# Designing a minibinder for a VOC family protein

Our target is a VOC family protein with this sequence: MKEFNAYLNFSGNCRQAMEFYAKCLDADVQIMPFSQGPMEVTPETKDMVLHSRLSKGDQVIMASDCPPGTPMTVGNNVSICINCESRDEVDKFFGSLGEKGNVILPVQDMFWGAYFGMLTDQFGINWMLNFETPKAS

The starting binder is: SEARRARILALLDRIRRFLRAKGVDLPQWYYESRRAVLEARSEEELKQAYVDIVRNLKMQVPEIVEEERRRGLQ

Computed backbone of the complex, before any changes:
């Protein structure tokens, strides 16, 4: 095994979602649209994504669009957790990723010592923002 | 329906050329898909064959693209 990567599935808005994440997280995004593969390009598919890669440092998330007419269900049993380096980073990412989304748990100090929040973004992806406060020695 | 069949066969021909250009042998799903398209007797069977083709291609493309990226980094 070389690594784990989250793979996100979208229904035609993968480009918009991945570009949004790149902006929110100050990350790089690479997109292979249908036109760079063997797919037929029509007005309906010209912006559809065959493969995409969001990267920051060693962190990689991949995504693509499902074919038109493919059923897709948004669930609540999977979240991507960002382990942040500070309280300020939690607040920044929670604010940006949560734009036009839904707050599930507002950012707050948890009883186990984390600064933590949960949200569903405008594309239906669930996020956790977490900062483990330094433990006293 | 014959127009849809022809478009899907053209997609398969483009997939063959795409995979060949990437140095990838034609996978078993390619041959199965071609047979399914040729044998389809309804619009619904053709649509399902198309969906299956795109799904299989999308499962294979990440490996191809990421391998090219790794070679380009060397």
């Amino acid at each position: 095994m070389k690594e784990f990567n989250a793979y996100l599935n979208f229904s035609g808005n993968c480009r918009q979602a991945m570009e949004f994440y790149a902006k929110c997280l100050d990350a790089d995004v690479q997109i292979m649209p249908f036109s760079q593969g063997p797919m037929e390009v029509t007005p309906e598919t010209k912006d559809m994504v065959l493969h995409s890669r969001l990267s920051k440092g060693d962190q990689v998330i991949m995504a693509s669009d499902c074919p038109p007419g493919t059923p897709m269900t948004v669930g609540n049993n999977v979240s991507i957790c960002i382990n942040c380096e500070s309280r300020d980073e939690v607040d920044k990412f929670f604010g940006s990723l949560g734009e036009k989304g839904n707050v599930i748990l507002p950012v707050q100090d948890m009883f186990w010592g984390a600064y933590f929040g949960m949200l569903t973004d405008q594309f239906g992806i669930n996020w956790m923002l977490n900062f483990e406060t330094p433990k006293a020695s | 329906s014959e127009a849809r069949r022809a478009r899907i066969l053209a997609l398969l021909d483009r997939i063959r050329r795409f995979l060949r250009a990437k140095g990838v042998d034609l996978p078993q799903w390619y041959y199965e898909s071609r047979r399914a398209v040729l044998e389809a007797r309804s619009e619904e069977e053709l649509k399902q064959a198309y969906v299956d083709i795109v799904r299989n291609l999308k499962m294979q493309v990440p490996e191809i693209v990421e391998e090219e990226r790794r070679r380009g980094l060397q």

All the structures and binding effects here are predicted by computer, not measured in a laboratory.

## The target's P38 loop and the L50 strand

We begin with R14Y+K58R. Binder R14 lies against target P38 and hydrogen-bonds to its backbone, while binder K58 hydrogen-bonds to target S64. With these mutations, the binder is predicted to bind less readily. No reliable pose emerges. Both changes may disturb hydrogen bonds, but we cannot separate their effects.

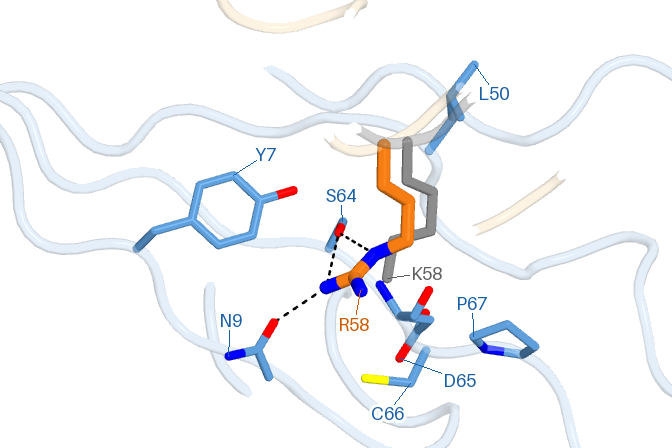
K58R near target S64, D65 and C66, with the old side chain gray, the new one orange and the target's residues blue. Dashes in these pictures mark polar contacts in a single prediction; a bond that most other predictions lack is treated as absent in the text.

Round two is L11R+V61L. Binder L11 only grazes target P38 and M39, and V61 rests on target L50. Engineered into the starting design, the pair greatly loosens predicted binding. The model cannot place this variant with confidence. Either the new positive charge or the longer, differently branched leucine could be responsible.

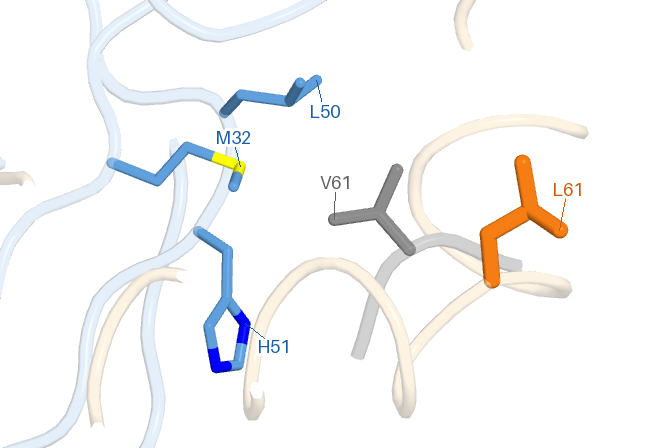
V61L laid onto the earlier design's pose, near target M32, L50 and H51.

Next comes V61Q+V65Y, replacing the valines that touch target L50 (binder V61) and target M32 and H51 (binder V65). If we made these mutations, binding would probably be severely compromised. The pose is uncertain, though a polar amide against leucine and a bulky ring near H51 are both plausible problems.

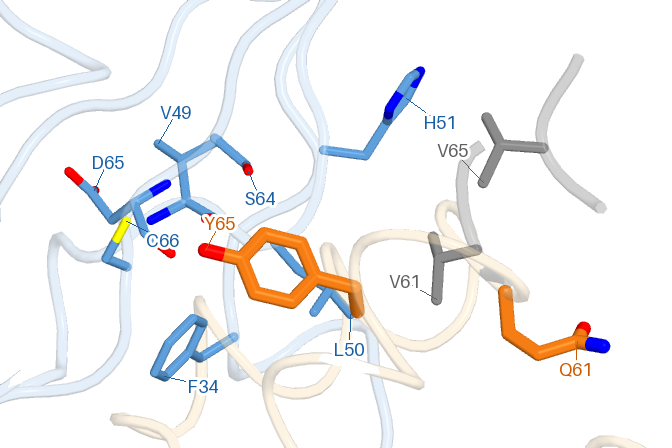
V61Q+V65Y laid onto the earlier design's pose, near target F34, L50 and H51.

Consider F18Y+V54L. Binder F18 covers target G37 and P38, and V54 sits against target M39 and P67. Relative to the running best, still our starting design, predicted affinity is lowered. We get no trustworthy arrangement to inspect, but the added hydroxyl or leucine's shape may fit these nonpolar contacts poorly.

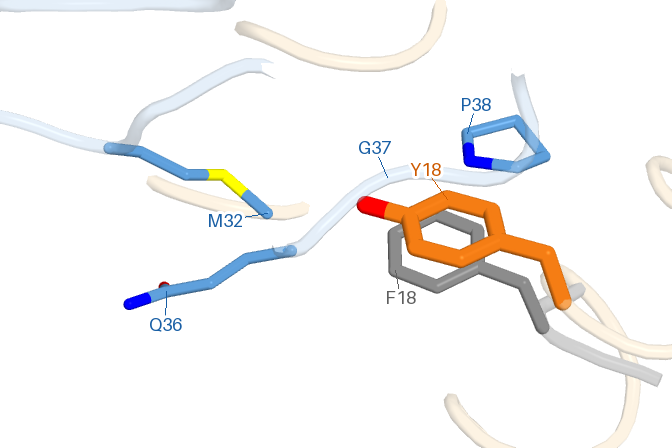
F18Y near target Q36, G37 and P38.

Round five makes one mutation, I15K, where the binder's isoleucine meets target P38. The variant is modelled as a much weaker binder, with no settled pose. Proline's ring offers a charge nothing to pair with, so the likely cost is putting lysine where a hydrophobic contact belongs.

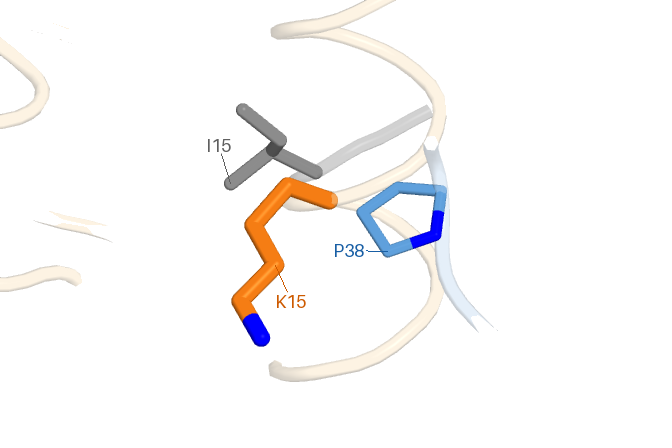
I15K laid onto the earlier design's pose, beside target P38.

Now take L11M+F18I, changing the leucine at the fringe of target P38 and M39 and the phenylalanine over G37 and P38. The binder is expected to bind less readily, and its placement is again unclear. Both new residues are hydrophobic, so that property alone seems insufficient. Losing the flat ring may matter, although this round does not isolate it.

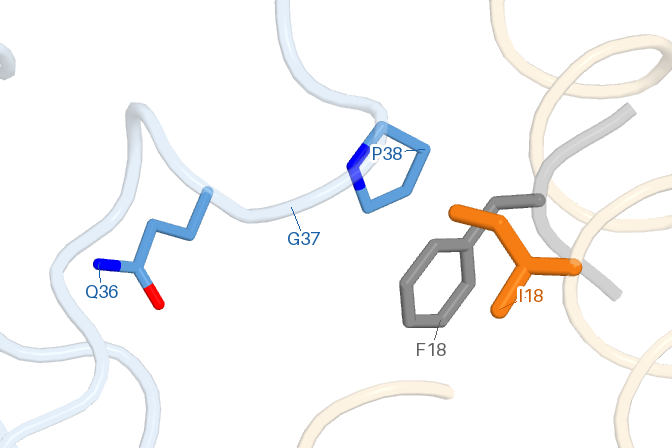
F18I near target Q36, G37 and P38.

In round seven, L11D changes that same lightly touching leucine on its own. In the starting design, this mutation greatly tightens predicted binding, and the variant becomes the running best.

D11 nestles against target M39 and hydrogen-bonds to the backbone of E40. Around it, binder R14 takes over the salt bridge to E40 from R7, and binder I15 and Y50 gain contact with M39. R14 gives up its hydrogen bond to P38, and F18 leaves G37. A short carboxylate can accept a backbone hydrogen bond, as leucine, methionine and arginine side chains cannot. That bond and the reseated loop apparently outweigh having two acids close together.

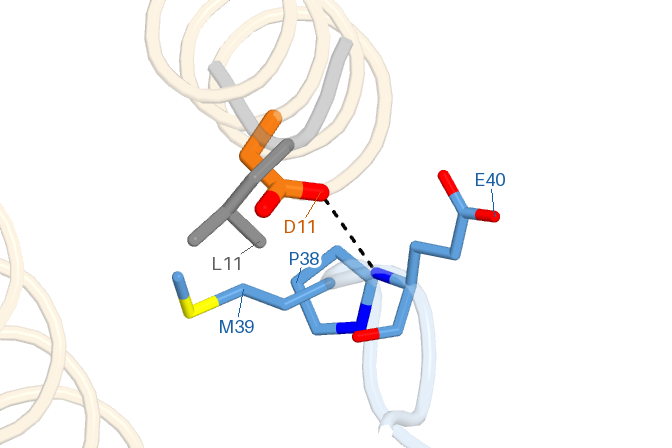
L11D beside target P38, M39 and E40.

## Along the binder's third helix

Carrying D11 forward, we try R69I. Binder R69 leans on target R53, bringing two positive charges together. With isoleucine there, binding would probably be compromised. I69 still touches R53, and binder E66 gains a hydrogen bond to target H51 and contact with R53. These contacts don't explain the loss, so relieving an apparent repulsion is no guarantee of progress.

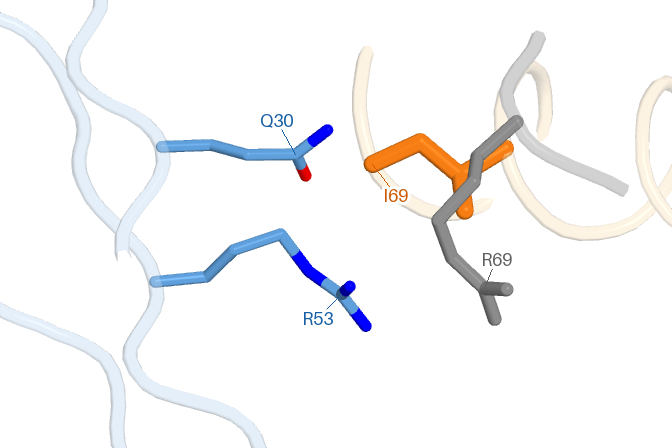
R69I near target Q30 and R53.

Consider L57D. In the running best, binder L57 fits among target P38, M39 and L50. Predicted affinity falls sharply, and no dependable pose remains. Aspartate here would probably shed water without finding a polar partner, while giving up leucine's hydrophobic packing.

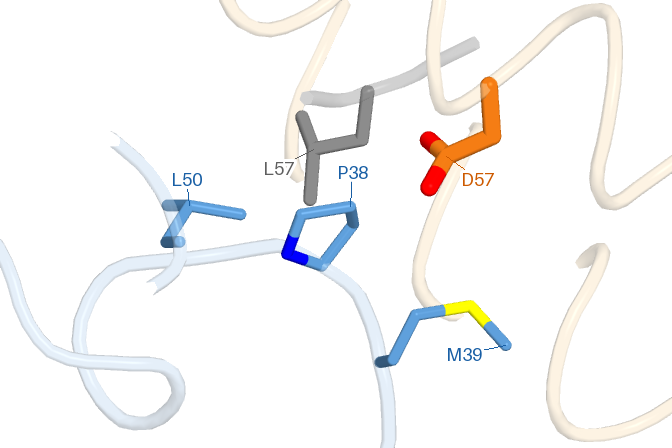
L57D near target P38, M39 and L50.

Round ten is E43D, at a binder position with no lasting target contact. In the prediction, the variant is about equivalent to the running best. D43 also stays clear of the target, which presumably explains why shortening it matters so little. We keep E43.

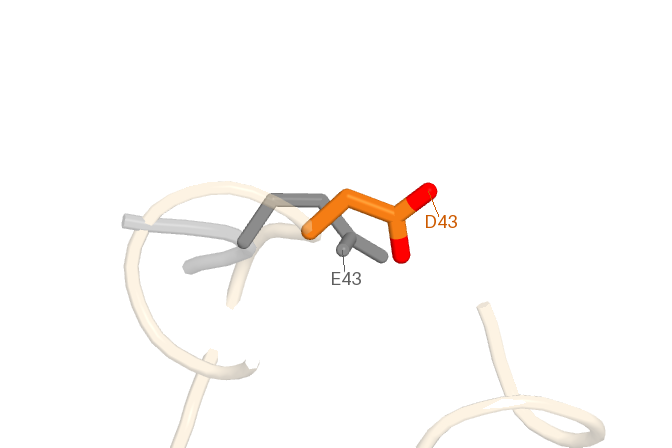
E43D, with no target residue close enough to be drawn.

## Around target M39, L50 and H51

We turn to R14Y+L57M. Binder R14 now touches target P38 and pairs with E40, while L57 contacts target P38, M39 and L50. So mutated, the binder is predicted to bind far less readily, and its pose is unresolved. Tyrosine cannot make the salt bridge, and flexible methionine may fill leucine's place poorly. R14Y has appeared in two weaker variants, but never alone.

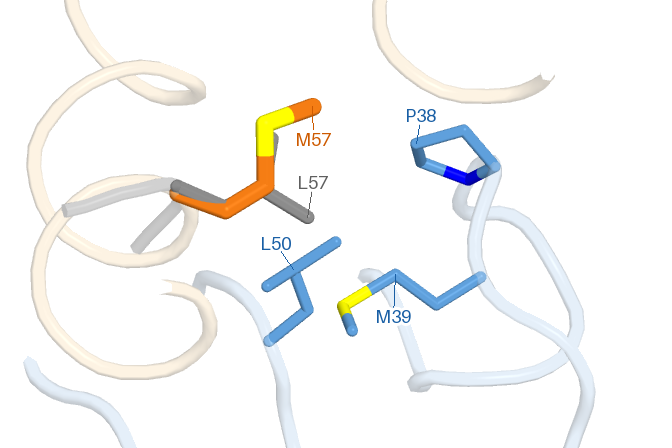
L57M laid onto the earlier design's pose, near target P38, M39 and L50.

Round twelve is V54I+V61I. Binder V54 touches target F34, M39 and P67, and V61 touches target L50 and H51. Added to the running best, these mutations tighten predicted binding, and both go forward.

Each isoleucine keeps its valine's partners, and I54 also reaches target M48. Isoleucine adds a carbon while preserving valine's branch near the backbone, so it may fill spare room with little disruption. Leucine lacks that branch, and appeared at each position in a weaker variant. Shape is thus a reasonable explanation, though all these mutations came in pairs.

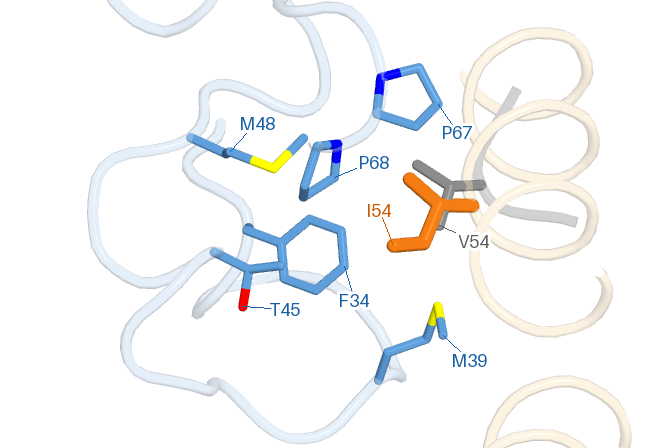
V54I among target F34, M39, M48 and P67.

Next is I61R+E66A. Binder I61 rests on target L50 and H51. Binder E66 hydrogen-bonds to target H51, forms a salt bridge with R53 and touches M62. If both were replaced, binding would probably be badly compromised. There is no convincing pose, but the pair puts a charge on a hydrophobic contact and removes a polar anchor, and either could be costly.

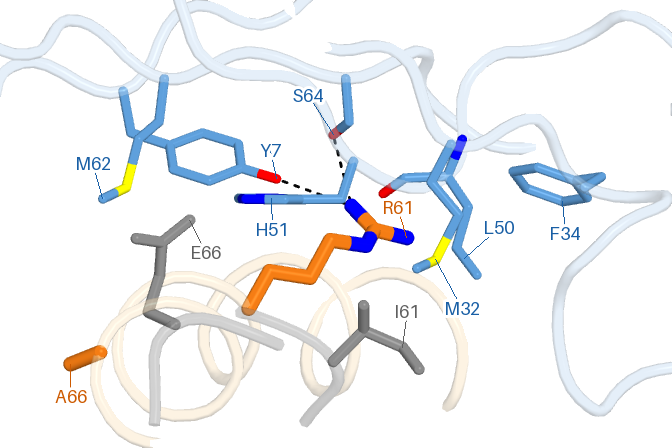
I61R+E66A near target L50, H51 and M62.

## The P67 loop and the neighbouring surface

Consider V51R+V65K. Binder V51 touches target P67, and V65 touches target H51. Relative to the running best, predicted affinity is raised, so we adopt both mutations.

R51 keeps the P67 contact and extends to target G69, while K65 stays against H51. Neither forms a new salt bridge. Perhaps their long hydrocarbon stems supply the packing while their charged tips remain in water. We cannot say which contributes more.

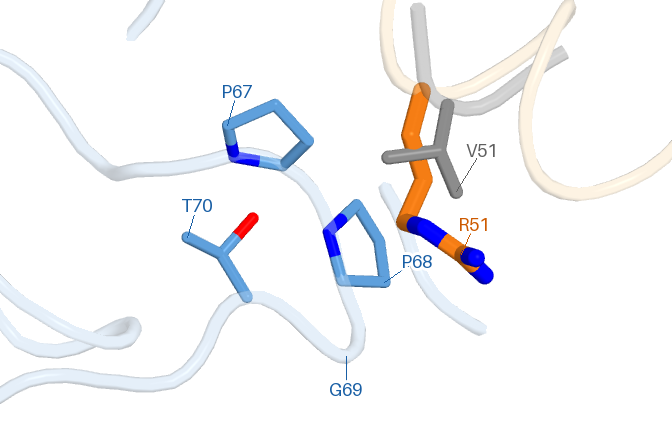
V51R near target P67, P68, G69 and T70.

Round fifteen is R55A, at a binder arginine that just brushes target P67. The variant is modelled as a weaker binder and is set aside. A55 brushes P67 too, so direct contacts leave the decline unexplained. Longer-range electrostatics may play a part.

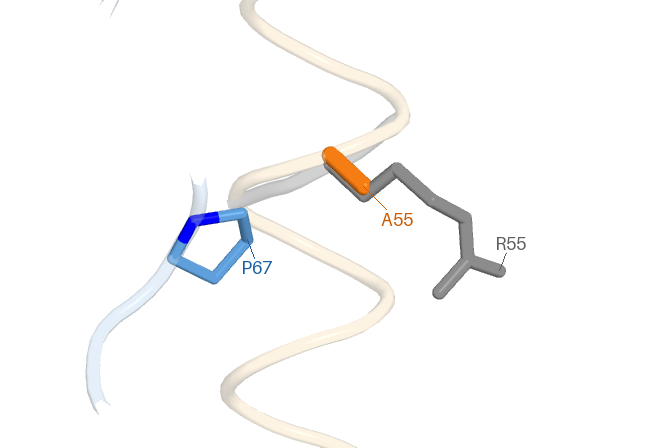
R55A near target P67.

Then we have Y50M+I61A. Binder Y50 lies against target M39, and I61 against target L50 and H51. With this pair, the binder is expected to bind much less readily, and no clear pose is found. Both side chains shrink, plausibly leaving gaps in two parts of the interface.

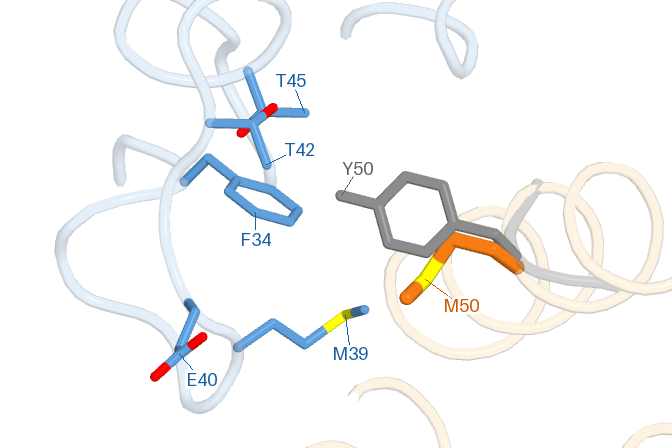
Y50M near target F34, M39 and E40.

## The interface as a whole

The overall best comes from round fourteen and carries L11D+V51R+V54I+V61I+V65K. It is predicted to bind far better than the starting design, with a confidently modelled interface, although I54's contact with target M48 does not persist in the final model.

Its sequence is: SEARRARILADLDRIRRFLRAKGVDLPQWYYESRRAVLEARSEEELKQAYRDIIRNLKMQIPEIKEEERRRGLQ

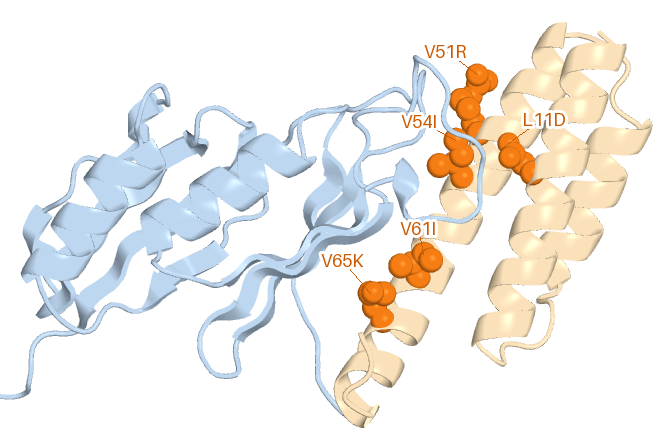
The whole final complex, with the target pale blue, the binder pale orange and the side chains that differ from the start as orange spheres.

So what does this target want? The predictions favor a hydrophobic cover over its P38 and M39, supplied by binder I15, F18, Y50, I53, I54 and L57 and continued by I61 over target L50 and H51. At binder positions 54 and 61, isoleucine is the preferred shape among the combinations tried.

Around that core, they favor polar anchors: binder D11 at the backbone of target E40, R14 at its side chain, K58 at target S64 and D65, and E66 at target R53. Long, positively charged side chains suit binder positions 51, 55, 65 and 69, even where the contacts don't show why.

Above all, the predictions argue against charge at binder positions 15 and 57. With less certainty, because those mutations came in pairs, they also discourage polar or very small residues at 61, replacing the aromatics at 18 and 50, and giving up the salt bridges made by R14 and E66.